Minibinder variants against the regulatory protein GemA

Target, GemA from Enterobacterales (possibly a single domain of it): MKCNLIRIVHTGKSRLGWDDDTYRDVLARLTGKRSASDCSATELEKVVTYMRTVGFAPTASYGRRPRVATGRKGMLSKIEALLAEAGRPWDYLDGIVERMLGEKKPVEWLNDDQVRKLMQMLIVDAKRHGRL

Starting binder: SPEFDRTFRIAVDLFGFLMDLQDRISEENPPGDPEAGRALAIIDSLAMDLADIIFGLSDEQYAANQ

Co-folded model of the target and the binder:
Amino acid sequence: MKCNLIRIVHTGKSRLGWDDDTYRDVLARLTGKRSASDCSATELEKVVTYMRTVGFAPTASYGRRPRVATGRKGMLSKIEALLAEAGRPWDYLDGIVERMLGEKKPVEWLNDDQVRKLMQMLIVDAKRHGRL
Amino acid sequence: SPEFDRTFRIAVDLFGFLMDLQDRISEENPPGDPEAGRALAIIDSLAMDLADIIFGLSDEQYAANQ
Repeated sequence: MKCNLIRIVHTGKSRLGWDDDTYRDVLARLTGKRSASDCSATELEKVVTYMRTVGFAPTASYGRRPRVATGRKGMLSKIEALLAEAGRPWDYLDGIVERMLGEKKPVEWLNDDQVRKLMQMLIVDAKRHGRL
Repeated sequence: SPEFDRTFRIAVDLFGFLMDLQDRISEENPPGDPEAGRALAIIDSLAMDLADIIFGLSDEQYAANQ
């Protein structure tokens, strides 16, 4: 549903630390529109894909909580490696997160305890299947 | 299905409890204690079986949503 995609785009803007001008410029470059409400669902999917791509950039993705995020950044990097070794994309975690929390939430917006729990589950899965 | 979702949630919750139990056993017992070591090994084996349930269900759900 388009409404869900609009929510995801606005959450992504917030997580990426984009001001309105940056957001509007990116939206215009990807879709030709300056408002998410004017975009089709297909256009919003392009925006979400772009946000996921730039959300993994090393320069910004984990720096929002500097001292606490050092351990968090390490855990998220471990999660990425464990997913890659299992042949699983990042969006694989969406279902696990939704059932764990009762709400849809991108991994980037989980608290440190939730990230640790995901990491622990992925580690144990990797041990079970000899990927460690 | 609602039964599938409930099973998944129970498995994830139980996994979390097992991790907490491991932490507590490790904190409350001397390093190298043989009874604590046996308990930790049993819990590790249970956590692996539970991870099979969790990720088996997750793989099925992810495939169904593609």

The site is mostly helical. Target residues Tyr92, Ile96, Met100, Met121, Leu122 and Val124 form a hydrophobic surface, bordered by the basic Arg88, Arg99, Arg116, Lys117, Lys127 and Arg128 and the acidic Asp91 and Asp125. The 66-residue binder lays two helices against it. Residues numbered above 66 belong to the target, and lower numbers are the binder's unless marked otherwise.

Nothing here is measured: the structures and effects on binding are a prediction model's guesses, presumably reasonable ones. Each candidate is compared with the parent sequence, the best design at that point.

Candidate 1 makes the swaps D52W, F55Y and S58M in helix 2. Asp52 pairs with Arg128, Phe55 lies among Tyr92, Ile96, Met121 and Leu122, and Ser58 rests on Tyr92 and Ile96. Predicted affinity falls sharply. No reliable pose emerges, perhaps because the larger side chains crowd a close-fitting surface.

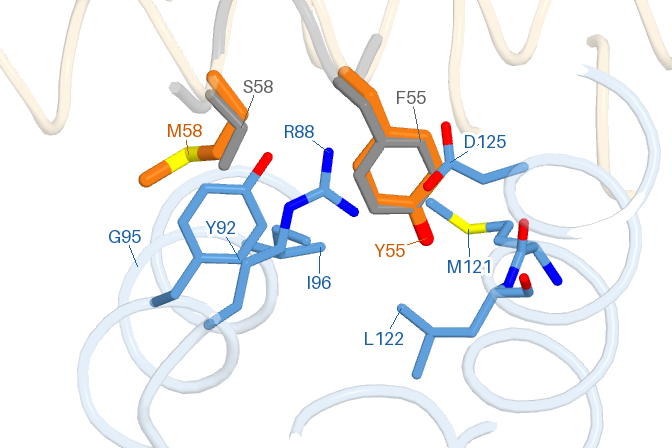
F55Y and S58M (old side chains gray, new orange), with target residues in blue, including Tyr92, Ile96 and Met121. Each close-up shows one of several predicted models, with close polar atoms joined by dashes; the text counts only contacts that most of the models share.

Candidate 2 carries D52K and Y62E. Asp52 sits near Asp125 as well as Arg128, while Tyr62 covers Pro89 and Tyr92 and hydrogen-bonds to Asp91. It scores far below the parent sequence. The binder shifts, Lys52 meets Arg128 without a salt bridge, and Glu62 only grazes Tyr92. Losing both a charge pair and aromatic packing is the likely cost.

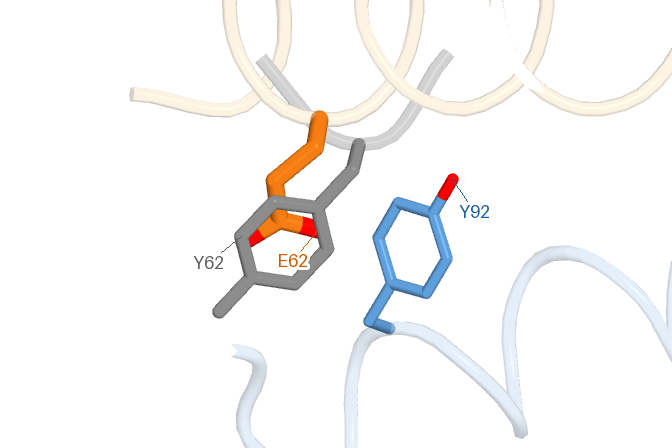
Y62E beside target Tyr92, with the old binder laid onto the new pose.

Candidate 3 combines R9A, F15Y and D52I. Arg9 brushes Arg99, Phe15 lies against Gln120, Met121 and Val124, and Asp52 pairs with Arg128. Predicted affinity decreases greatly, and the binder's placement becomes uncertain. A hydroxyl in hydrophobic surroundings and the missing acid may both contribute.

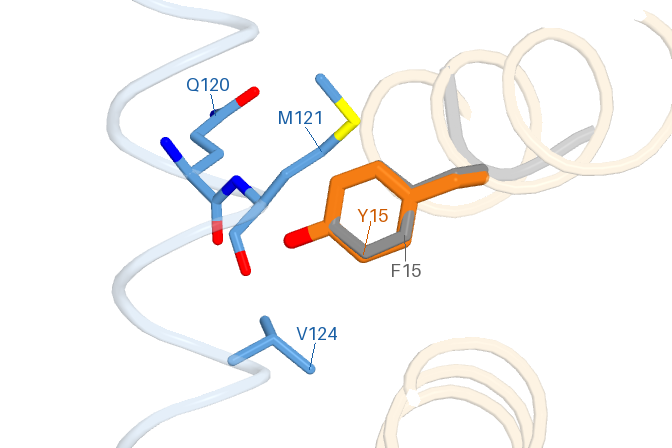
F15Y laid onto the earlier pose, with target Gln120, Met121 and Val124.

Candidate 4 has M19K, F55Y and D59M. Met19 touches Gln120, Phe55 occupies the hydrophobic patch, and Asp59 forms a salt bridge with Arg88 and a hydrogen bond to Tyr92. It comes out far behind in the prediction, without a trustworthy pose. Methionine cannot replace Asp59's polar bonds, which may be part of the reason.

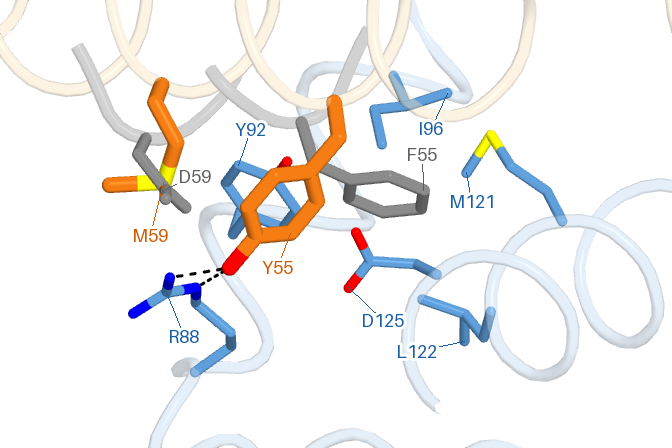
F55Y and D59M among target residues including Arg88, Tyr92 and Met121.

Candidate 5 introduces R9W, I54V and F55K. Arg9 is just within reach of Arg99, and Ile54 and Phe55 both press on Met121. The drop in predicted affinity is large. The complex is too uncertain to read, but burying a lysine where a phenyl ring sits is probably costly.

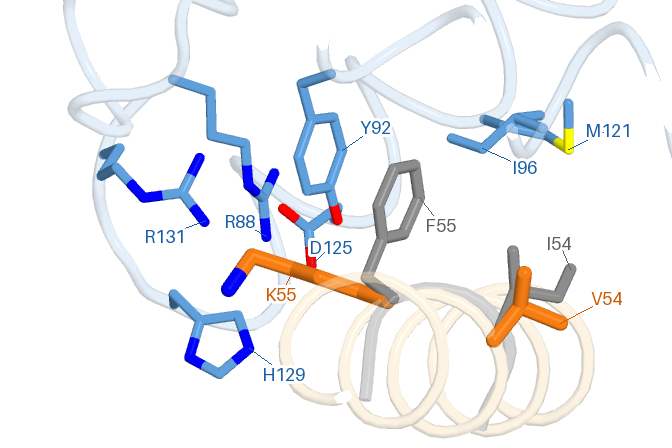
F55K and I54V laid onto the earlier pose, near target Tyr92, Ile96, Met121 and Asp125.

Candidate 6 makes F8V, F15R and D59A. Phe8 leans on Ile96 and Arg99, Phe15 on Met121 and its neighbors, and Asp59 pairs with Arg88. It scores far below the parent sequence and has no dependable pose. Removing two rings and a salt bridge plausibly leaves too little to anchor it.

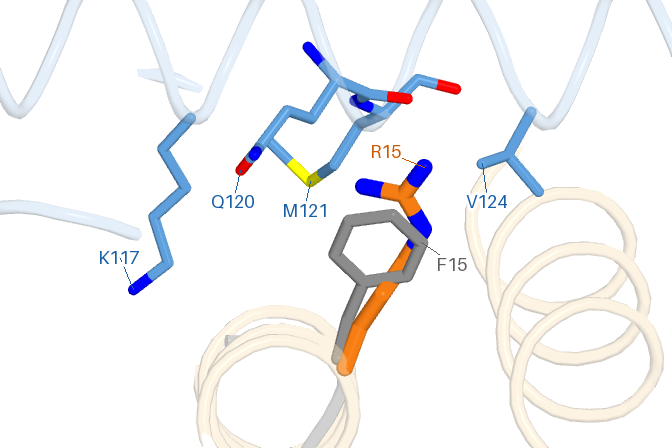
F15R laid onto the earlier pose, with target Lys117, Gln120, Met121 and Val124.

Candidate 7 pairs M48E with S58D. Met48 stretches across Val124, Lys127 and Arg128, and Ser58 sits against Tyr92 and Ile96. Predicted affinity falls steeply, leaving the pose unresolved. Despite the basic border, carboxylates may be poorly tolerated so near Val124 and Ile96.

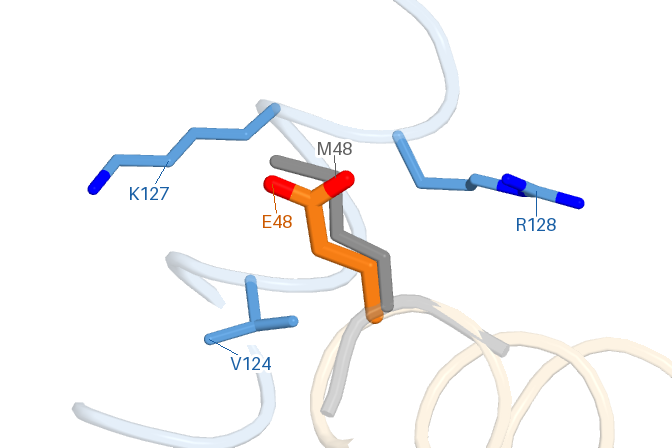
M48E laid onto the earlier pose, with target Val124, Lys127 and Arg128.

Candidate 8 carries F15A and F55H, replacing two rings that contact Met121. The prediction puts it far behind, with no clear placement. Alanine is small and histidine more polar, so the pair likely covers the hydrophobic surface poorly.

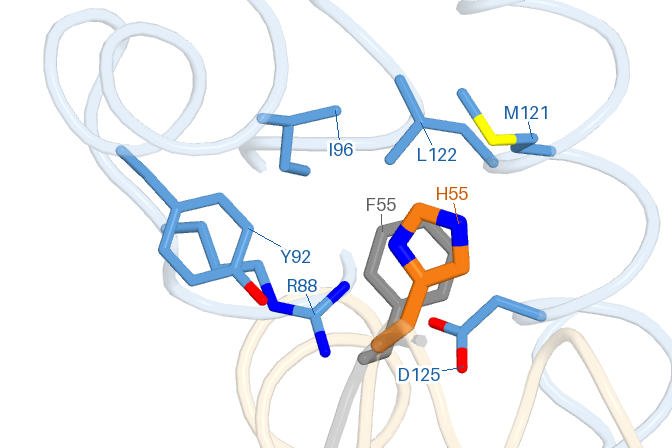
F55H laid onto the earlier pose, near target Tyr92, Ile96, Met121 and Leu122.

Candidate 9 combines F8Y, M48E and Y62K. Phe8 contacts Ile96 and Arg99, Met48 reaches Val124, and Tyr62 lies over Pro89, Asp91 and Tyr92. Predicted affinity decreases greatly. There is no reliable pose to inspect, though each swap adds polarity at a packing position, a possible cause.

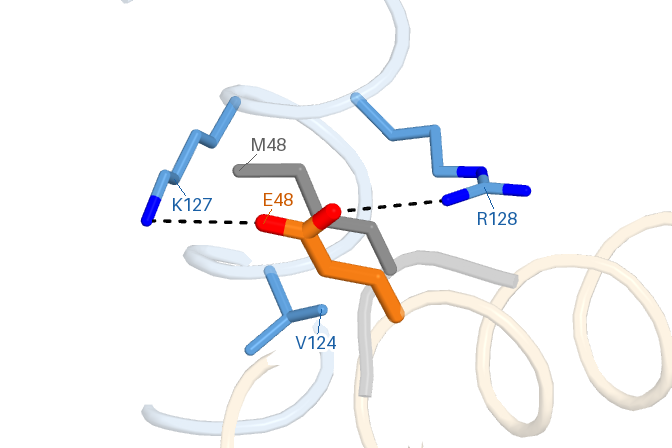
M48E with target Val124, Lys127 and Arg128.

Candidate 10 has L14R and D20R in helix 1. Neither Leu14 nor Asp20 keeps a steady contact with the target. Predicted affinity rises, and this becomes the parent sequence. The arginines make no lasting contact either, so the interface does not explain the gain. They might favor the helix or temper the binder's net negative charge.

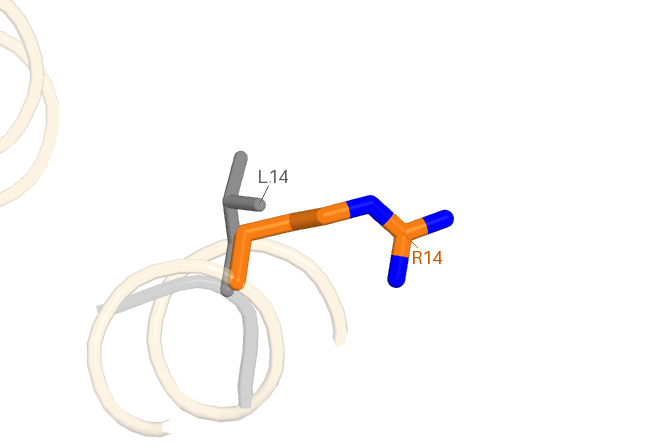
L14R, with the old binder laid onto the new pose and no target residue near enough to draw.

Candidate 11 introduces V12D, F15Q and L40Y. Val12 sits on Met100 and Met121, Phe15 spans Gln120, Met121 and Val124, and Leu40 has no regular target partner. It scores below the parent sequence. Asp12 gains a salt bridge with Lys117, Gln15 retains only Met121, and Tyr40 stays out of contact. The new charge pair apparently does not repay the lost hydrophobic packing.

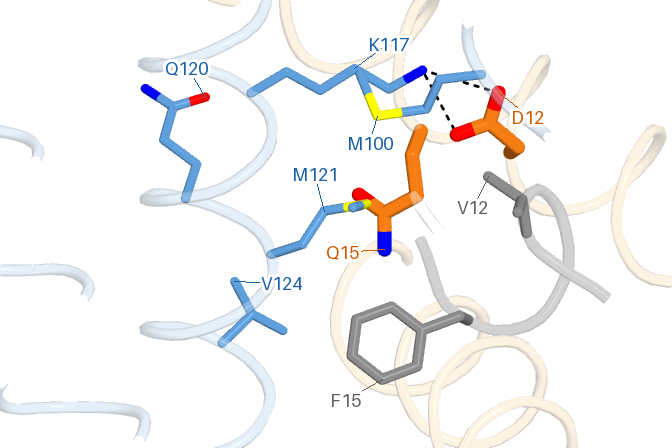
V12D and F15Q with target Met100, Lys117, Gln120, Met121 and Val124.

Candidate 12 makes G37D and I54F. Gly37 is outside the interface, and Ile54 touches Met121. Predicted affinity falls sharply. Phe54 reaches both Ile96 and Met121, while Phe55 loses Ile96 and picks up Arg88. The new ring may displace its neighbor, although an effect of Asp37 cannot be excluded.

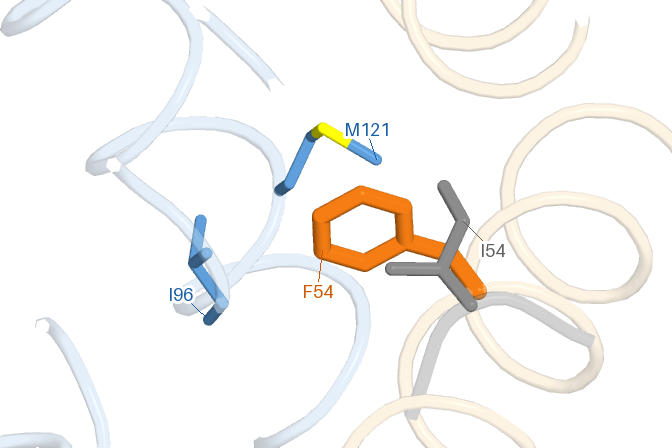
I54F with target Ile96 and Met121.

Candidate 13 pairs D59E with Y62E. Asp59 bonds to Arg88 and Tyr92, and Tyr62 covers Pro89, Asp91 and Tyr92. It comes out far behind in the prediction. In a shifted pose Glu59 keeps the Arg88 salt bridge, but Glu62 hardly reaches Tyr92, and Ser58 leaves Tyr92 and Ile96. Looser packing around Tyr92 seems the likeliest reason.

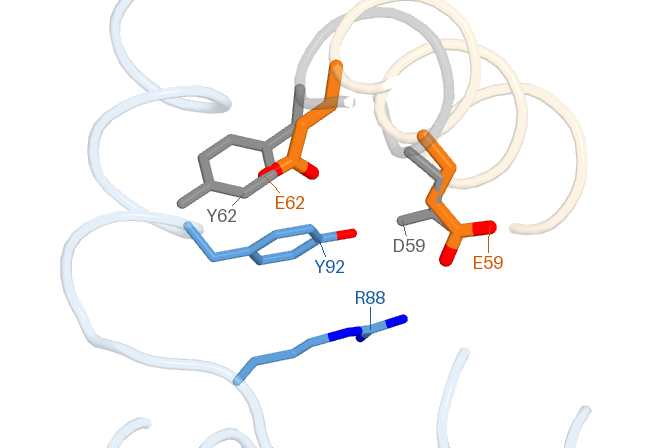
Y62E and D59E with target Arg88 and Tyr92, the old binder laid onto the new pose.

Candidate 14 carries D33E, A47L and Q61Y. Asp33 is in a loop with no steady target contact, Ala47 grazes Val124, and Gln61 lies against Arg99 and hydrogen-bonds to it. Predicted affinity increases, and all three swaps enter the parent sequence. Tyr61 rests on Arg99, Leu47 still only grazes Val124, and Glu33 remains free. As the pose shifts, Phe8 gains Met100 and Met19 gains Arg116 and Lys117, while Tyr62 loses its hydrogen bond to Asp91. An aromatic ring against arginine and broader helix 1 packing may both help.

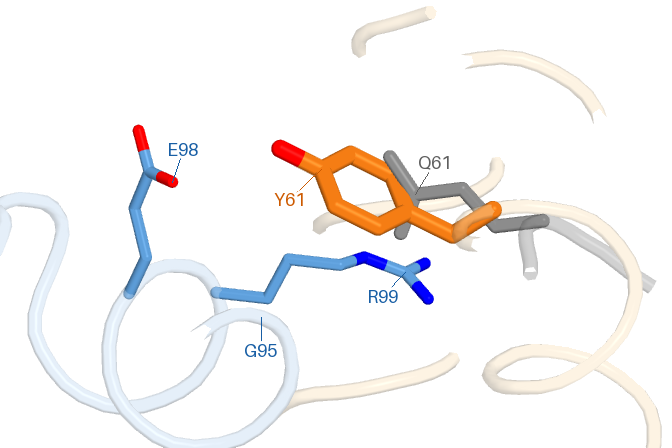
Q61Y with target Gly95, Glu98 and Arg99.

Candidate 15 combines G16N, M19L and D52E. Gly16 skims Lys117, Met19 spans Arg116, Lys117 and Gln120, and Asp52 pairs with Arg128. Predicted affinity decreases. The binder moves, Asn16 meets Lys117, and Leu19 keeps only Gln120. Glu52 touches Arg128 without a salt bridge, and the Asp23–Arg116 and Asp49–Arg128 pairs also break. A weaker hold on the basic border probably accounts for the loss.

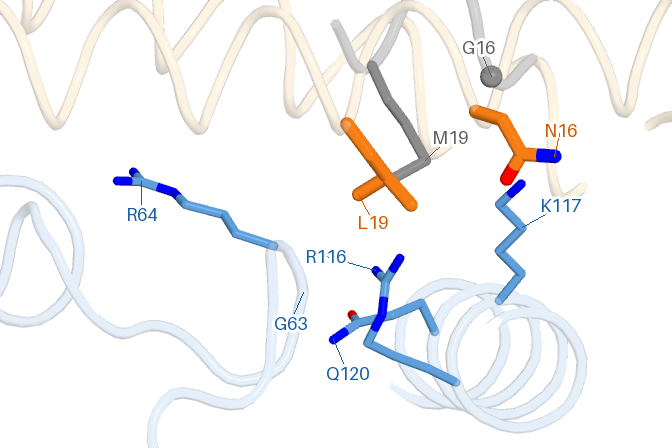
M19L and G16N near target Arg116, Lys117 and Gln120.

Candidate 16 has E33D, D44M and L47A. Glu33 has no steady partner, Asp44 brushes target Val54, and Leu47 brushes Val124. It scores about level with the parent sequence, which is retained. Met44 settles on Val124 while Met19 loses Arg116 and Lys117, changes that may offset each other.

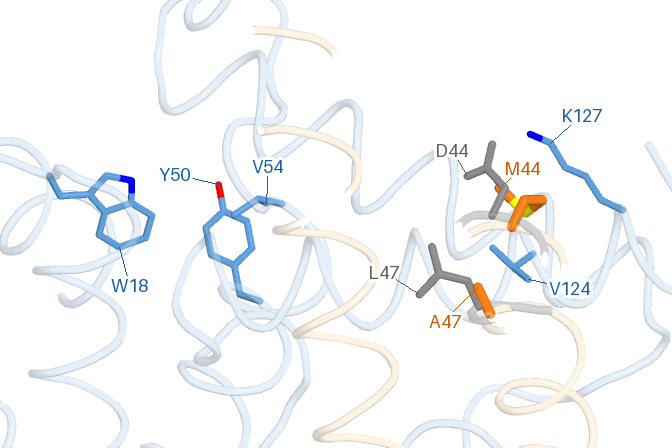
D44M and L47A with target Trp18, Tyr50, Val54, Val124 and Lys127.

Candidate 17 makes E33D and D44M, changing the same loop residue and the aspartate near target Val54 while keeping Leu47. Predicted affinity is essentially unchanged, so the parent sequence stays. Met44 again contacts Val124 to no evident benefit. Comparison with candidate 16 suggests that leucine or alanine at position 47 matters little. This hints at Q61Y as the useful swap in candidate 14, though it is never tested alone.

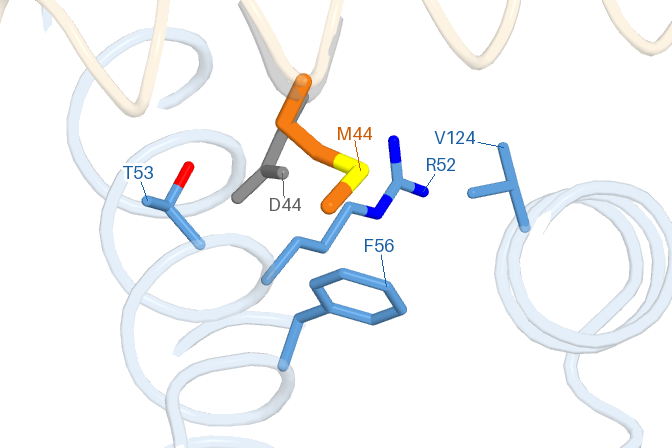
D44M with target Arg52, Thr53, Phe56 and Val124, the old binder laid onto the new pose.

The best design overall is candidate 14, which carries L14R, D20R, D33E, A47L and Q61Y. It scores far above the start in the prediction, and its interface is modelled with confidence.

Final binder: SPEFDRTFRIAVDRFGFLMRLQDRISEENPPGEPEAGRALAIIDSLLMDLADIIFGLSDEYYAANQ

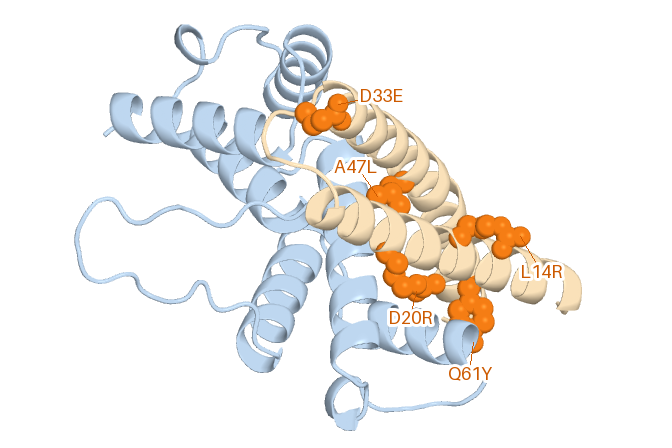
The final complex, with the target pale blue, the binder pale orange and side chains that differ from the start as orange spheres.

The predictions favor a binder that covers GemA's hydrophobic surface with nonpolar side chains: Phe8, Val12 and Phe15 from helix 1, and Met48, Ala51, Ile54 and Phe55 from helix 2. Beside them, a small Ser58 fits against Tyr92 and Ile96, and the rings of Tyr61 and Tyr62 lie on Arg99 and Tyr92 respectively. Along the basic border, the favored design has a long, flexible Met19 and aspartates at 5, 23, 49, 52 and 59, which pair with Arg99, Arg116, Arg128 and Arg88. Arginines at 14 and 20 are favored together, without steady target contact.

Candidates score lower when they put polar or charged groups at 8, 12, 15, 48 or 55, add bulk at 54 or 58, remove the ring at 62, or replace Asp52 or Asp59, even with glutamate. These swaps all come in groups, so the overall pattern is better supported than the verdict on any single one.